# Shaping a nanobody against a Leptospira DUF4926 protein

Our target was a DUF4926 domain-containing protein from Leptospira, or possibly one domain of it: MSPFKEHEIVRLKRSIDSIPAGAIGTIVFVYHDPRVAYEIEFLDNDGNTLAILAVEEENIEKAPKV

Our starting nanobody was: EVQLLESGGGLVQPGGSLRLSCAASGRTRSIIVMAWFRQAPGKERELVSEIRSSGSTKYADSVKGRFTISRDNSKNTLYLQMNSLKPEDTAVYYCNALTYYRGEANEYWGQGTLVTVSS

Here is the predicted structure of the unmutated complex.
């Protein structure tokens, strides 16, 4: 059972691959095998895809609802 | 579509050191884990060490304190520093990468580099 689900909004806890800590993204896929990880889409200021990265749970947290 | 190329293997005396390199090319941004495996003659391939994209590392008990895995992201190169080498470390060492991209998981292997620890 994964702690995060598809479509959840998350925040990076630390910089990964030039995406800074604090960046907000949306989970677009959850990997279970061989390892649990979350594919996250980050958008630029214009709403275009800046990056899509798979990261592990230790690197993300739920974003506060606003 | 990741390519992995190992180098740095060779013959070394017990107690010696070697540094293995693995140059990665292709879609390296999708790599979530890189690892070193080894296979001695007549034995199954075993995990030696891994490094995750977060920087977290793991080591087989038999190499803890002697081997150090590291990665240079600017060169897309994985390293294994092997110190205090023993004859039991003799094996072909393989670089391994796991990629996650667009819902697909893929695993890639290098050709291997031979390490011989012998008098």
């Amino acid at each position: 059972m994964s702690p995060f689900k598809e479509h959840e909004i998350v925040r990076l806890k630390r910089s990964i691959d030039s995406i800074p800590a604090g960046a907000i993204g949306t989970i677009v896929f959850v990997y279970h095998d061989p390892r649990v990880a979350y594919e996250i889409e980050f958008l630029d200021n214009d709403g275009n895809t800046l990056a899509i990265l798979a990261v592990e749970e230790e690197n993300i947290e739920k974003a506060p609802k606003v | 579509e990741v390519q992995l190329l190992e180098s740095g293997g060779g013959l070394v005396q017990p107690g010696g050191s070697l540094r293995l390199s693995c140059a990665a090319s292709g879609r390296t941004r999708s790599i979530i884990v890189m690892a070193w495996f080894r296979q001695a003659p007549g034995k199954e391939r075993e995990l030696v060490s891994e490094i995750r994209s977060s920087g977290s590392t793991k080591y087989a008990d038999s190499v803890k304190g002697r081997f150090t895995i590291s990665r240079d992201n600017s060169k897309n190169t994985l390293y294994l520093q092997m110190n205090s080498l023993k004859p039991e470390d003799t094996a072909v060492y393989y670089c391994n990468a796991l990629t996650y991209y667009r819902g697909e998981a893929n695993e890639y292997w290098g050709q291997g580099t031979l390490v011989t620890v012998s008098s």

Let's begin with the site, numbering each chain sequentially rather than by an antibody scheme. In the binder's CDR3 loop, Tyr100 lay against target Tyr31, Pro34, Arg35, Ala37 and Ala54, while the backbone just beyond it hydrogen-bonded to target Tyr31 and Glu39. Salt bridges joined binder Arg29 to target Asp17, binder Glu50 to target Arg35, and binder Arg52 to target Glu56 and Glu58.

Every mutation you'll meet was made in the binder. All structures and effects on binding came from computer prediction, and none was measured at the bench.

## Round 1: Arg29Ser + Ile32Leu

Arg29 had its salt bridge to target Asp17, and Ile32 only grazed target Ala37, Ala54 and Glu56. The pair was computed to be neutral, so the start remained the running best. Serine lost the bridge, while leucine settled against all three of its neighbors. The loss and gain may have cancelled, or both may have been small.

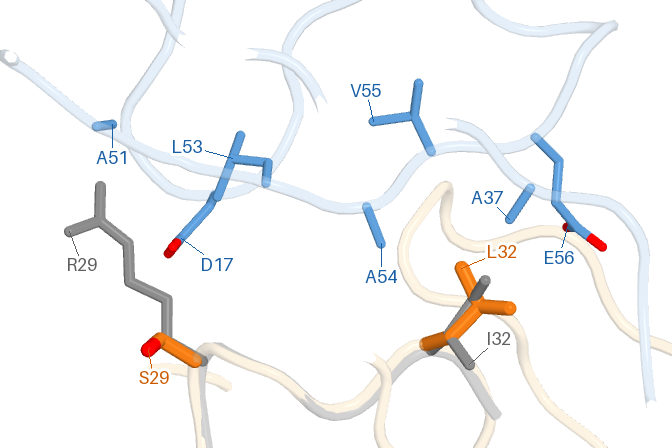
Arg29Ser + Ile32Leu, with old side chains in gray, new ones in orange, and target residues including Asp17, Ala54 and Glu56 in blue. Dashes in these pictures mark polar contacts in a single prediction; only those that persist from model to model count as bonds in the text.

## Round 2: Ser54Leu + Tyr100Ala

Ser54 hydrogen-bonded to target Glu58. Tyr100, besides covering its patch, hydrogen-bonded to the backbone of target Arg35. This variant was computed to be strongly unfavorable and was dropped. It had no reliable pose, perhaps because alanine cannot cover the surface that a ring does, although the serine's hydroxyl was gone too.

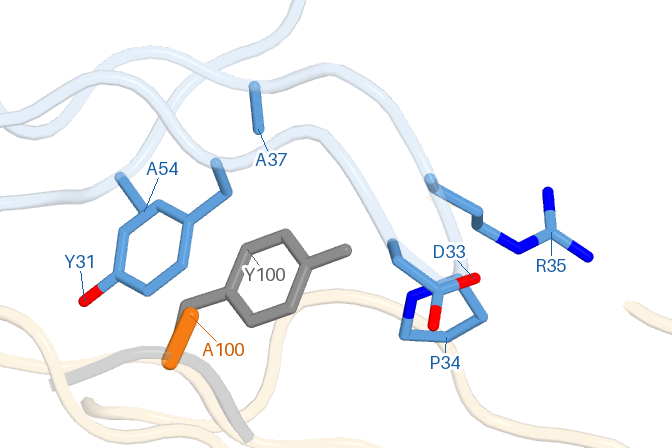
Tyr100Ala overlaid on the earlier pose, with target Tyr31, Pro34 and Arg35.

## Round 3: Ser56Pro + Ala105Gly

Both positions were peripheral: Ser56 brushed target Glu58, and Ala105 brushed target Tyr31, Asp33 and Pro34. The computed effect was strongly unfavorable, and neither mutation was kept. The binder could not be placed with confidence. Such light contacts don't explain that, but proline restricts a backbone and glycine loosens it, so the loops may have changed shape.

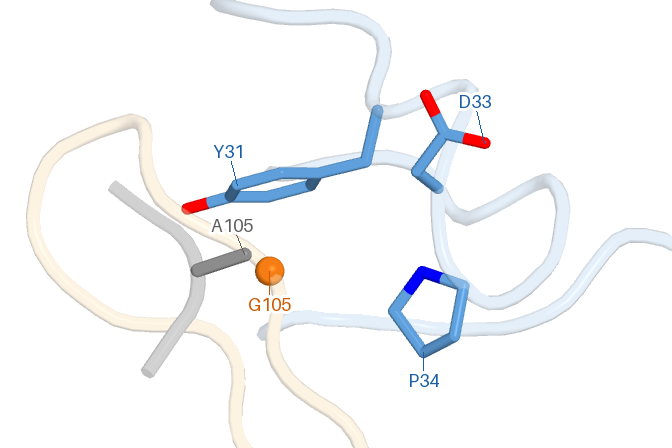
Ala105Gly beside target Tyr31, Asp33 and Pro34.

## Round 4: Arg29Ser + Arg52Ser

Here two arginines went, one paired with target Asp17 and the other with target Glu56 and Glu58. The change was computed to be neutral, leaving the running best in place. Ser29 made only faint contact, but Ser52 hydrogen-bonded to target Glu56. Binder Ile32 also reached target Val55, and binder Lys58 came near the like-charged target Arg35. Those salt bridges therefore seemed dispensable.

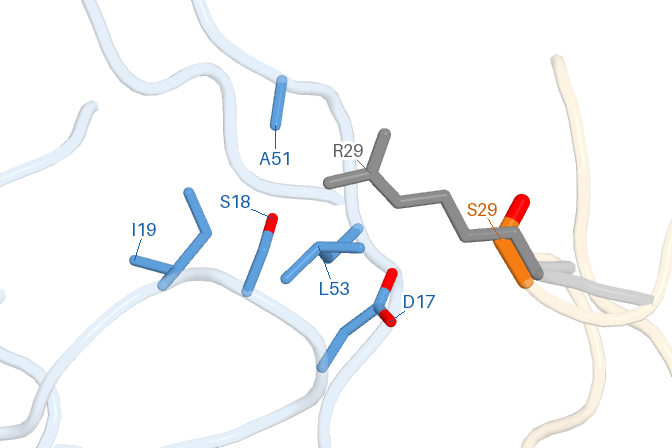
Arg29Ser with target Asp17, Ser18 and Leu53.

## Round 5: Arg52Leu + Glu104Asp

Arg52 bridged two target glutamates but also sat near the positive target Arg35, while Glu104 skimmed target Tyr31. The computed result was neutral, and the pair was not carried forward. Leu52 rested on target Glu56, and Asp104 still skimmed the tyrosine. Possibly repulsion had been offsetting the arginine's attractions.

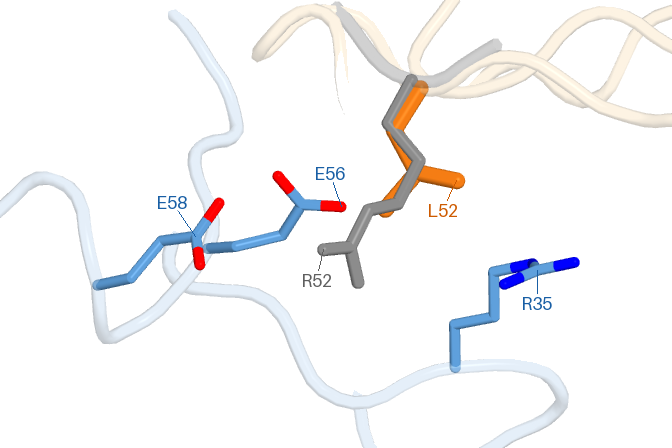
Arg52Leu among target Arg35, Glu56 and Glu58.

## Round 6: Ser54Lys + Tyr100Ile

We returned to the serine bonded to target Glu58 and the ring lying against target Tyr31 and Pro34. These replacements were computed to be highly unfavorable and were discarded. No dependable pose emerged. Branched isoleucine may be a poor substitute for a flat ring, though the long lysine could also have interfered.

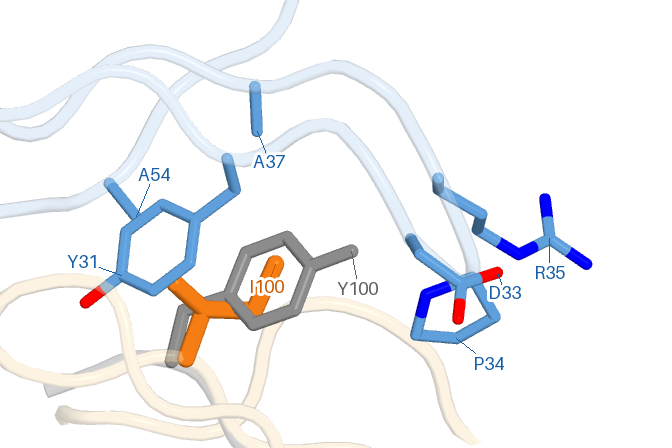
Tyr100Ile superimposed on the earlier pose, with target Tyr31, Pro34 and Ala37.

## Round 7: Arg29Ser + Tyr100Glu

Arg29 paired with target Asp17, and Tyr100 covered the patch that included target Ala37 and Ala54. Computed to be strongly unfavorable, this variant was also dropped. Its placement was uncertain. Since Arg29Ser had been tolerated twice, the likelier problem was putting a charge where a ring had covered largely nonpolar surface.

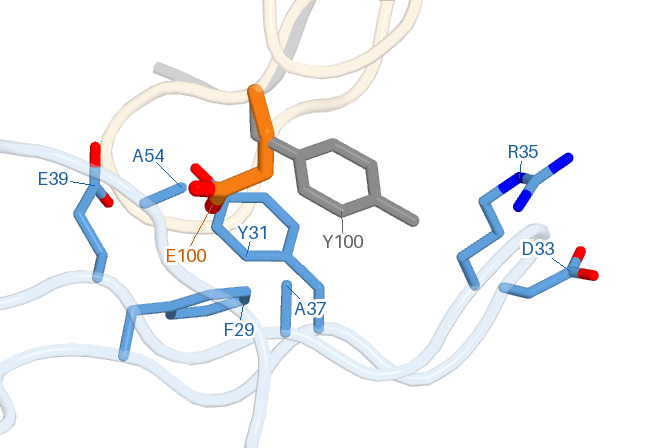
Tyr100Glu laid onto the earlier pose, with target Tyr31, Arg35, Ala37 and Glu39.

## Round 8: Ile32Glu + Ser54Asn

Ile32 lightly touched target Ala37, Ala54 and Glu56, and Ser54 bonded to target Glu58. The combination was computed to be very unfavorable, and the start stood. There was no trustworthy pose to inspect. A glutamate plausibly fitted badly beside two alanines and another acid, but the asparagine may have contributed.

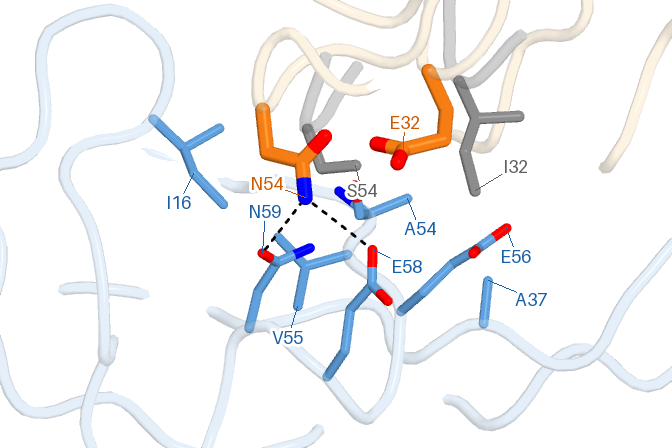
Ile32Glu + Ser54Asn with target Ala37, Ala54, Glu56 and Glu58.

## Round 9: Ile32Ser + Glu104Val

Ile32 sat at the edge of those same target alanines, and Glu104 just reached target Tyr31. The computed outcome was strongly unfavorable, so nothing changed hands. No convincing complex was found. A second polar replacement hinted that binder position 32 needed hydrophobic bulk, although neither had been tested alone.

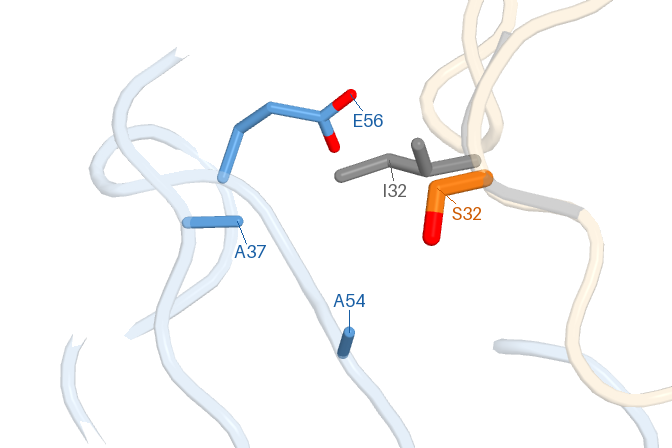
Ile32Ser near target Ala37, Ala54 and Glu56.

## Round 10: Glu104Thr + Asn106Pro

Glu104 grazed target Tyr31, and Asn106 had no consistent target contact. The pair was computed to be unfavorable, though less severely, and was set aside. The pose was again uncertain. The contacts offer no explanation, but proline might have distorted CDR3.

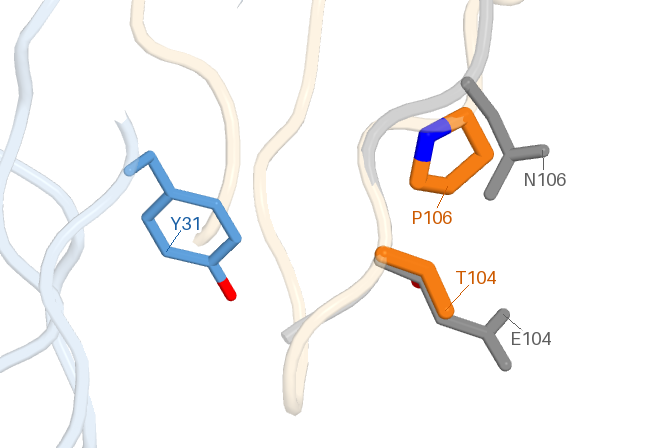
Glu104Thr + Asn106Pro with target Tyr31.

## Round 11: Tyr101Ser + Glu104Ile

Tyr101 hydrogen-bonded through its backbone to target Tyr31, which Glu104 scarcely touched. This variant was computed to be favorable and became the running best. Ser101 kept the backbone bond, which needs no ring, and Ile104 remained peripheral. These nearly unchanged contacts don't account for the gain, and we can't assign it to either mutation.

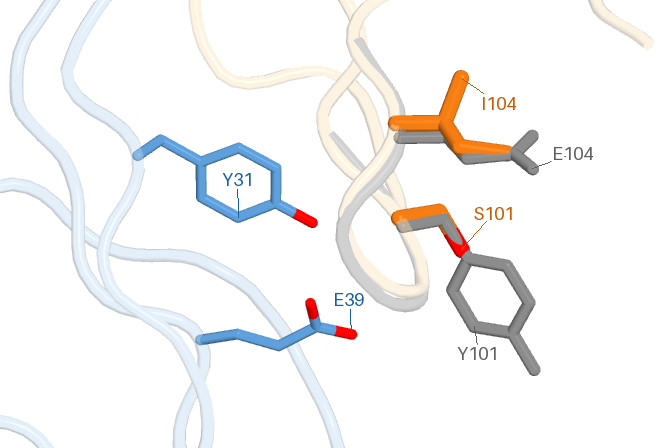
Tyr101Ser + Glu104Ile with target Tyr31 and Glu39.

## Round 12: Ile32Leu + Ser56Arg

In the new running best, Ile32 rested on target Ala54, and Ser56 brushed target Glu58. Changing both was computed to be strongly unfavorable, and the variant was dropped. It gave no reliable pose. The leucine had been tolerated earlier, so one possibility is that Arg56 crowded positive charge near binder Arg52 and target Arg35.

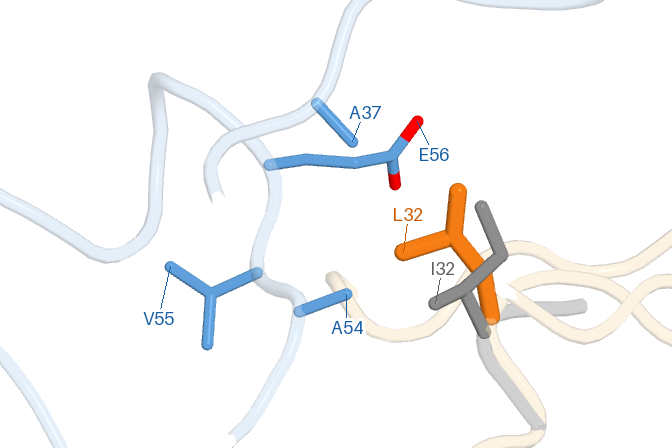
Ile32Leu with target Ala37, Ala54, Val55 and Glu56.

## Round 13: Ser53Tyr + Leu98Gln

Ser53 lay just within reach of target Ile16 and Asn59, while Leu98 leaned on target Pro34 and Arg35. The computed effect was highly unfavorable, and the running best held. Without a credible pose, we can only suggest that tyrosine was too bulky, or that glutamine gave up nonpolar contact for little return.

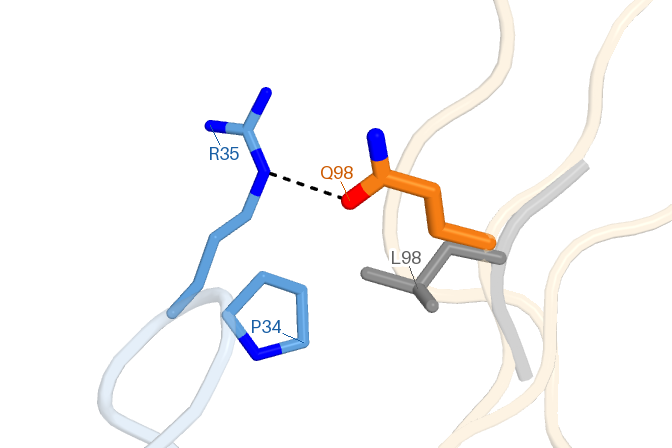
Leu98Gln beside target Pro34 and Arg35.

## Round 14: Arg52Ile + Tyr100Leu

Arg52 now bridged to target Glu56, still near target Arg35, and Tyr100 occupied its usual patch. The pair was computed to be strongly unfavorable and was not kept. The binder's position was unresolved. Its residue 52 had already accepted serine and leucine, which made loss of the tyrosine the likelier cause.

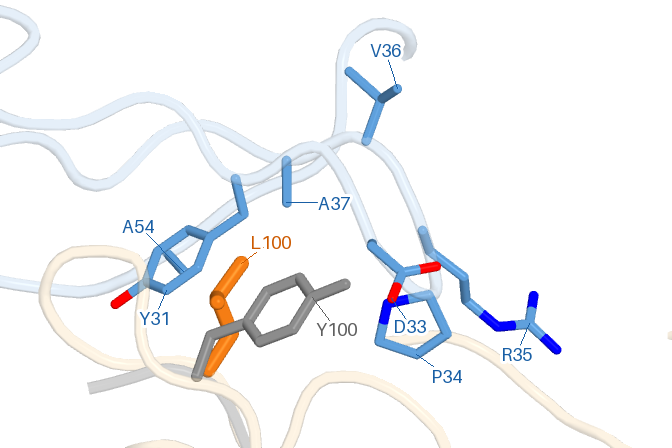
Tyr100Leu overlaid on the earlier pose, with target Tyr31, Pro34, Arg35 and Ala54.

## Round 15: Ile32Leu + Leu98Glu

Ile32 contacted target Ala54, and Leu98 lay against target Pro34 and Arg35. Together the mutations were computed to be favorable, and both entered the running best. Leu32 nestled against target Val55 and Glu56, and Glu98 formed a salt bridge with target Arg35, something glutamine could not have done. These gains apparently outweighed the losses: binder Ser54 drew away from target Glu58, Tyr100 lost its hydrogen bond to the target Arg35 backbone, and binder Arg102 lost its backbone bond to target Tyr31.

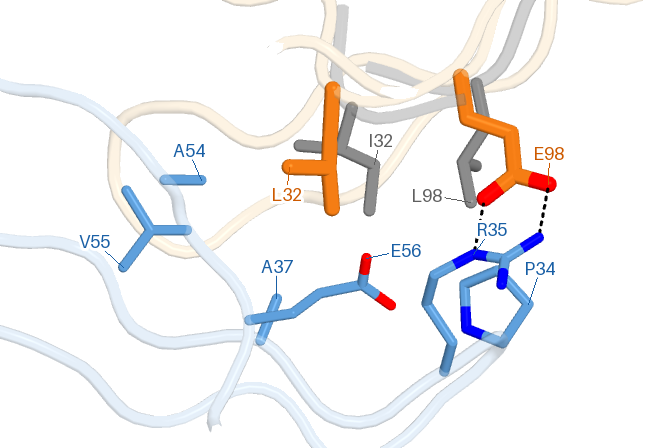
Ile32Leu + Leu98Glu with target Pro34, Arg35, Val55 and Glu56.

## Round 16: Arg52Ser + Ser56Arg

Arg52 paired with target Glu56 close to target Arg35, and Ser56 skimmed target Glu58. The swap was computed to be favorable and gave a new running best. Arg56 took over the salt bridge, though it too sat near target Arg35. Ser52 kept only slight contact, and binder Ser54 gained a hydrogen bond to target Asn59.

Recall round 12, where Arg56 arrived with Arg52 still present. Moving the charge may have suited this site better than doubling it, although binder Glu98 could also have made the difference.

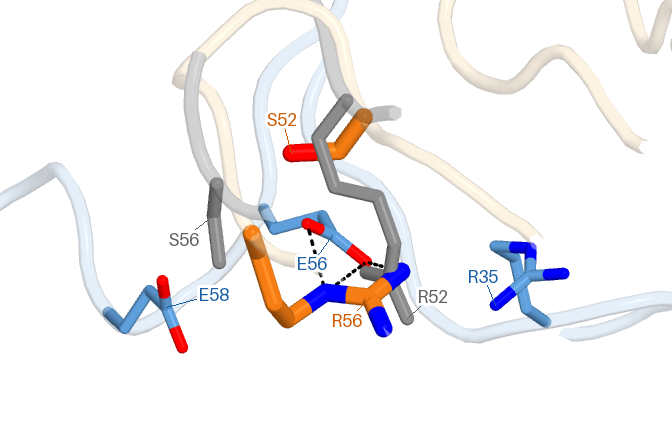
Arg52Ser + Ser56Arg with target Arg35, Glu56 and Glu58.

## What this target wants from a binder

The round 16 design was the best overall, computed to be far more favorable than the start, with a confidently predicted interface. It carried Ile32Leu + Arg52Ser + Ser56Arg + Leu98Glu + Tyr101Ser + Glu104Ile.

Its sequence was: EVQLLESGGGLVQPGGSLRLSCAASGRTRSILVMAWFRQAPGKERELVSEISSSGRTKYADSVKGRFTISRDNSKNTLYLQMNSLKPEDTAVYYCNAETYSRGIANEYWGQGTLVTVSS

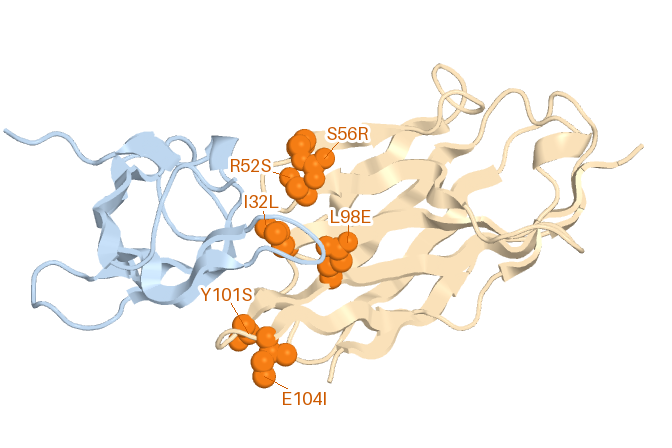
The final complex, with the target in pale blue, the binder in pale orange, and side chains that differ from the start as orange spheres.

So what should you take away? The predictions favor tyrosine at binder position 100, spread over target Tyr31, Pro34, Arg35, Ala37 and Ala54. Every variant without it fared much worse, though each carried a second mutation. They also favor a CDR3 whose backbone at 101 to 104 can hydrogen-bond to target Tyr31 and Glu39, with a small side chain sufficient at 101.

Around that center, the favored design had a hydrophobic residue at binder position 32, glutamates at 50 and 98 facing target Arg35, a small hydrogen-bonding serine at 54, and one arginine, at 56, reaching target Glu56. Binder Arg29 stayed but appeared optional.

Finally, with the caution that mutations always came in pairs, the predictions argue against polar residues at binder position 32, larger ones at 53 or 54, prolines at 56 or 106, glycine at 105, and arginines at both 52 and 56.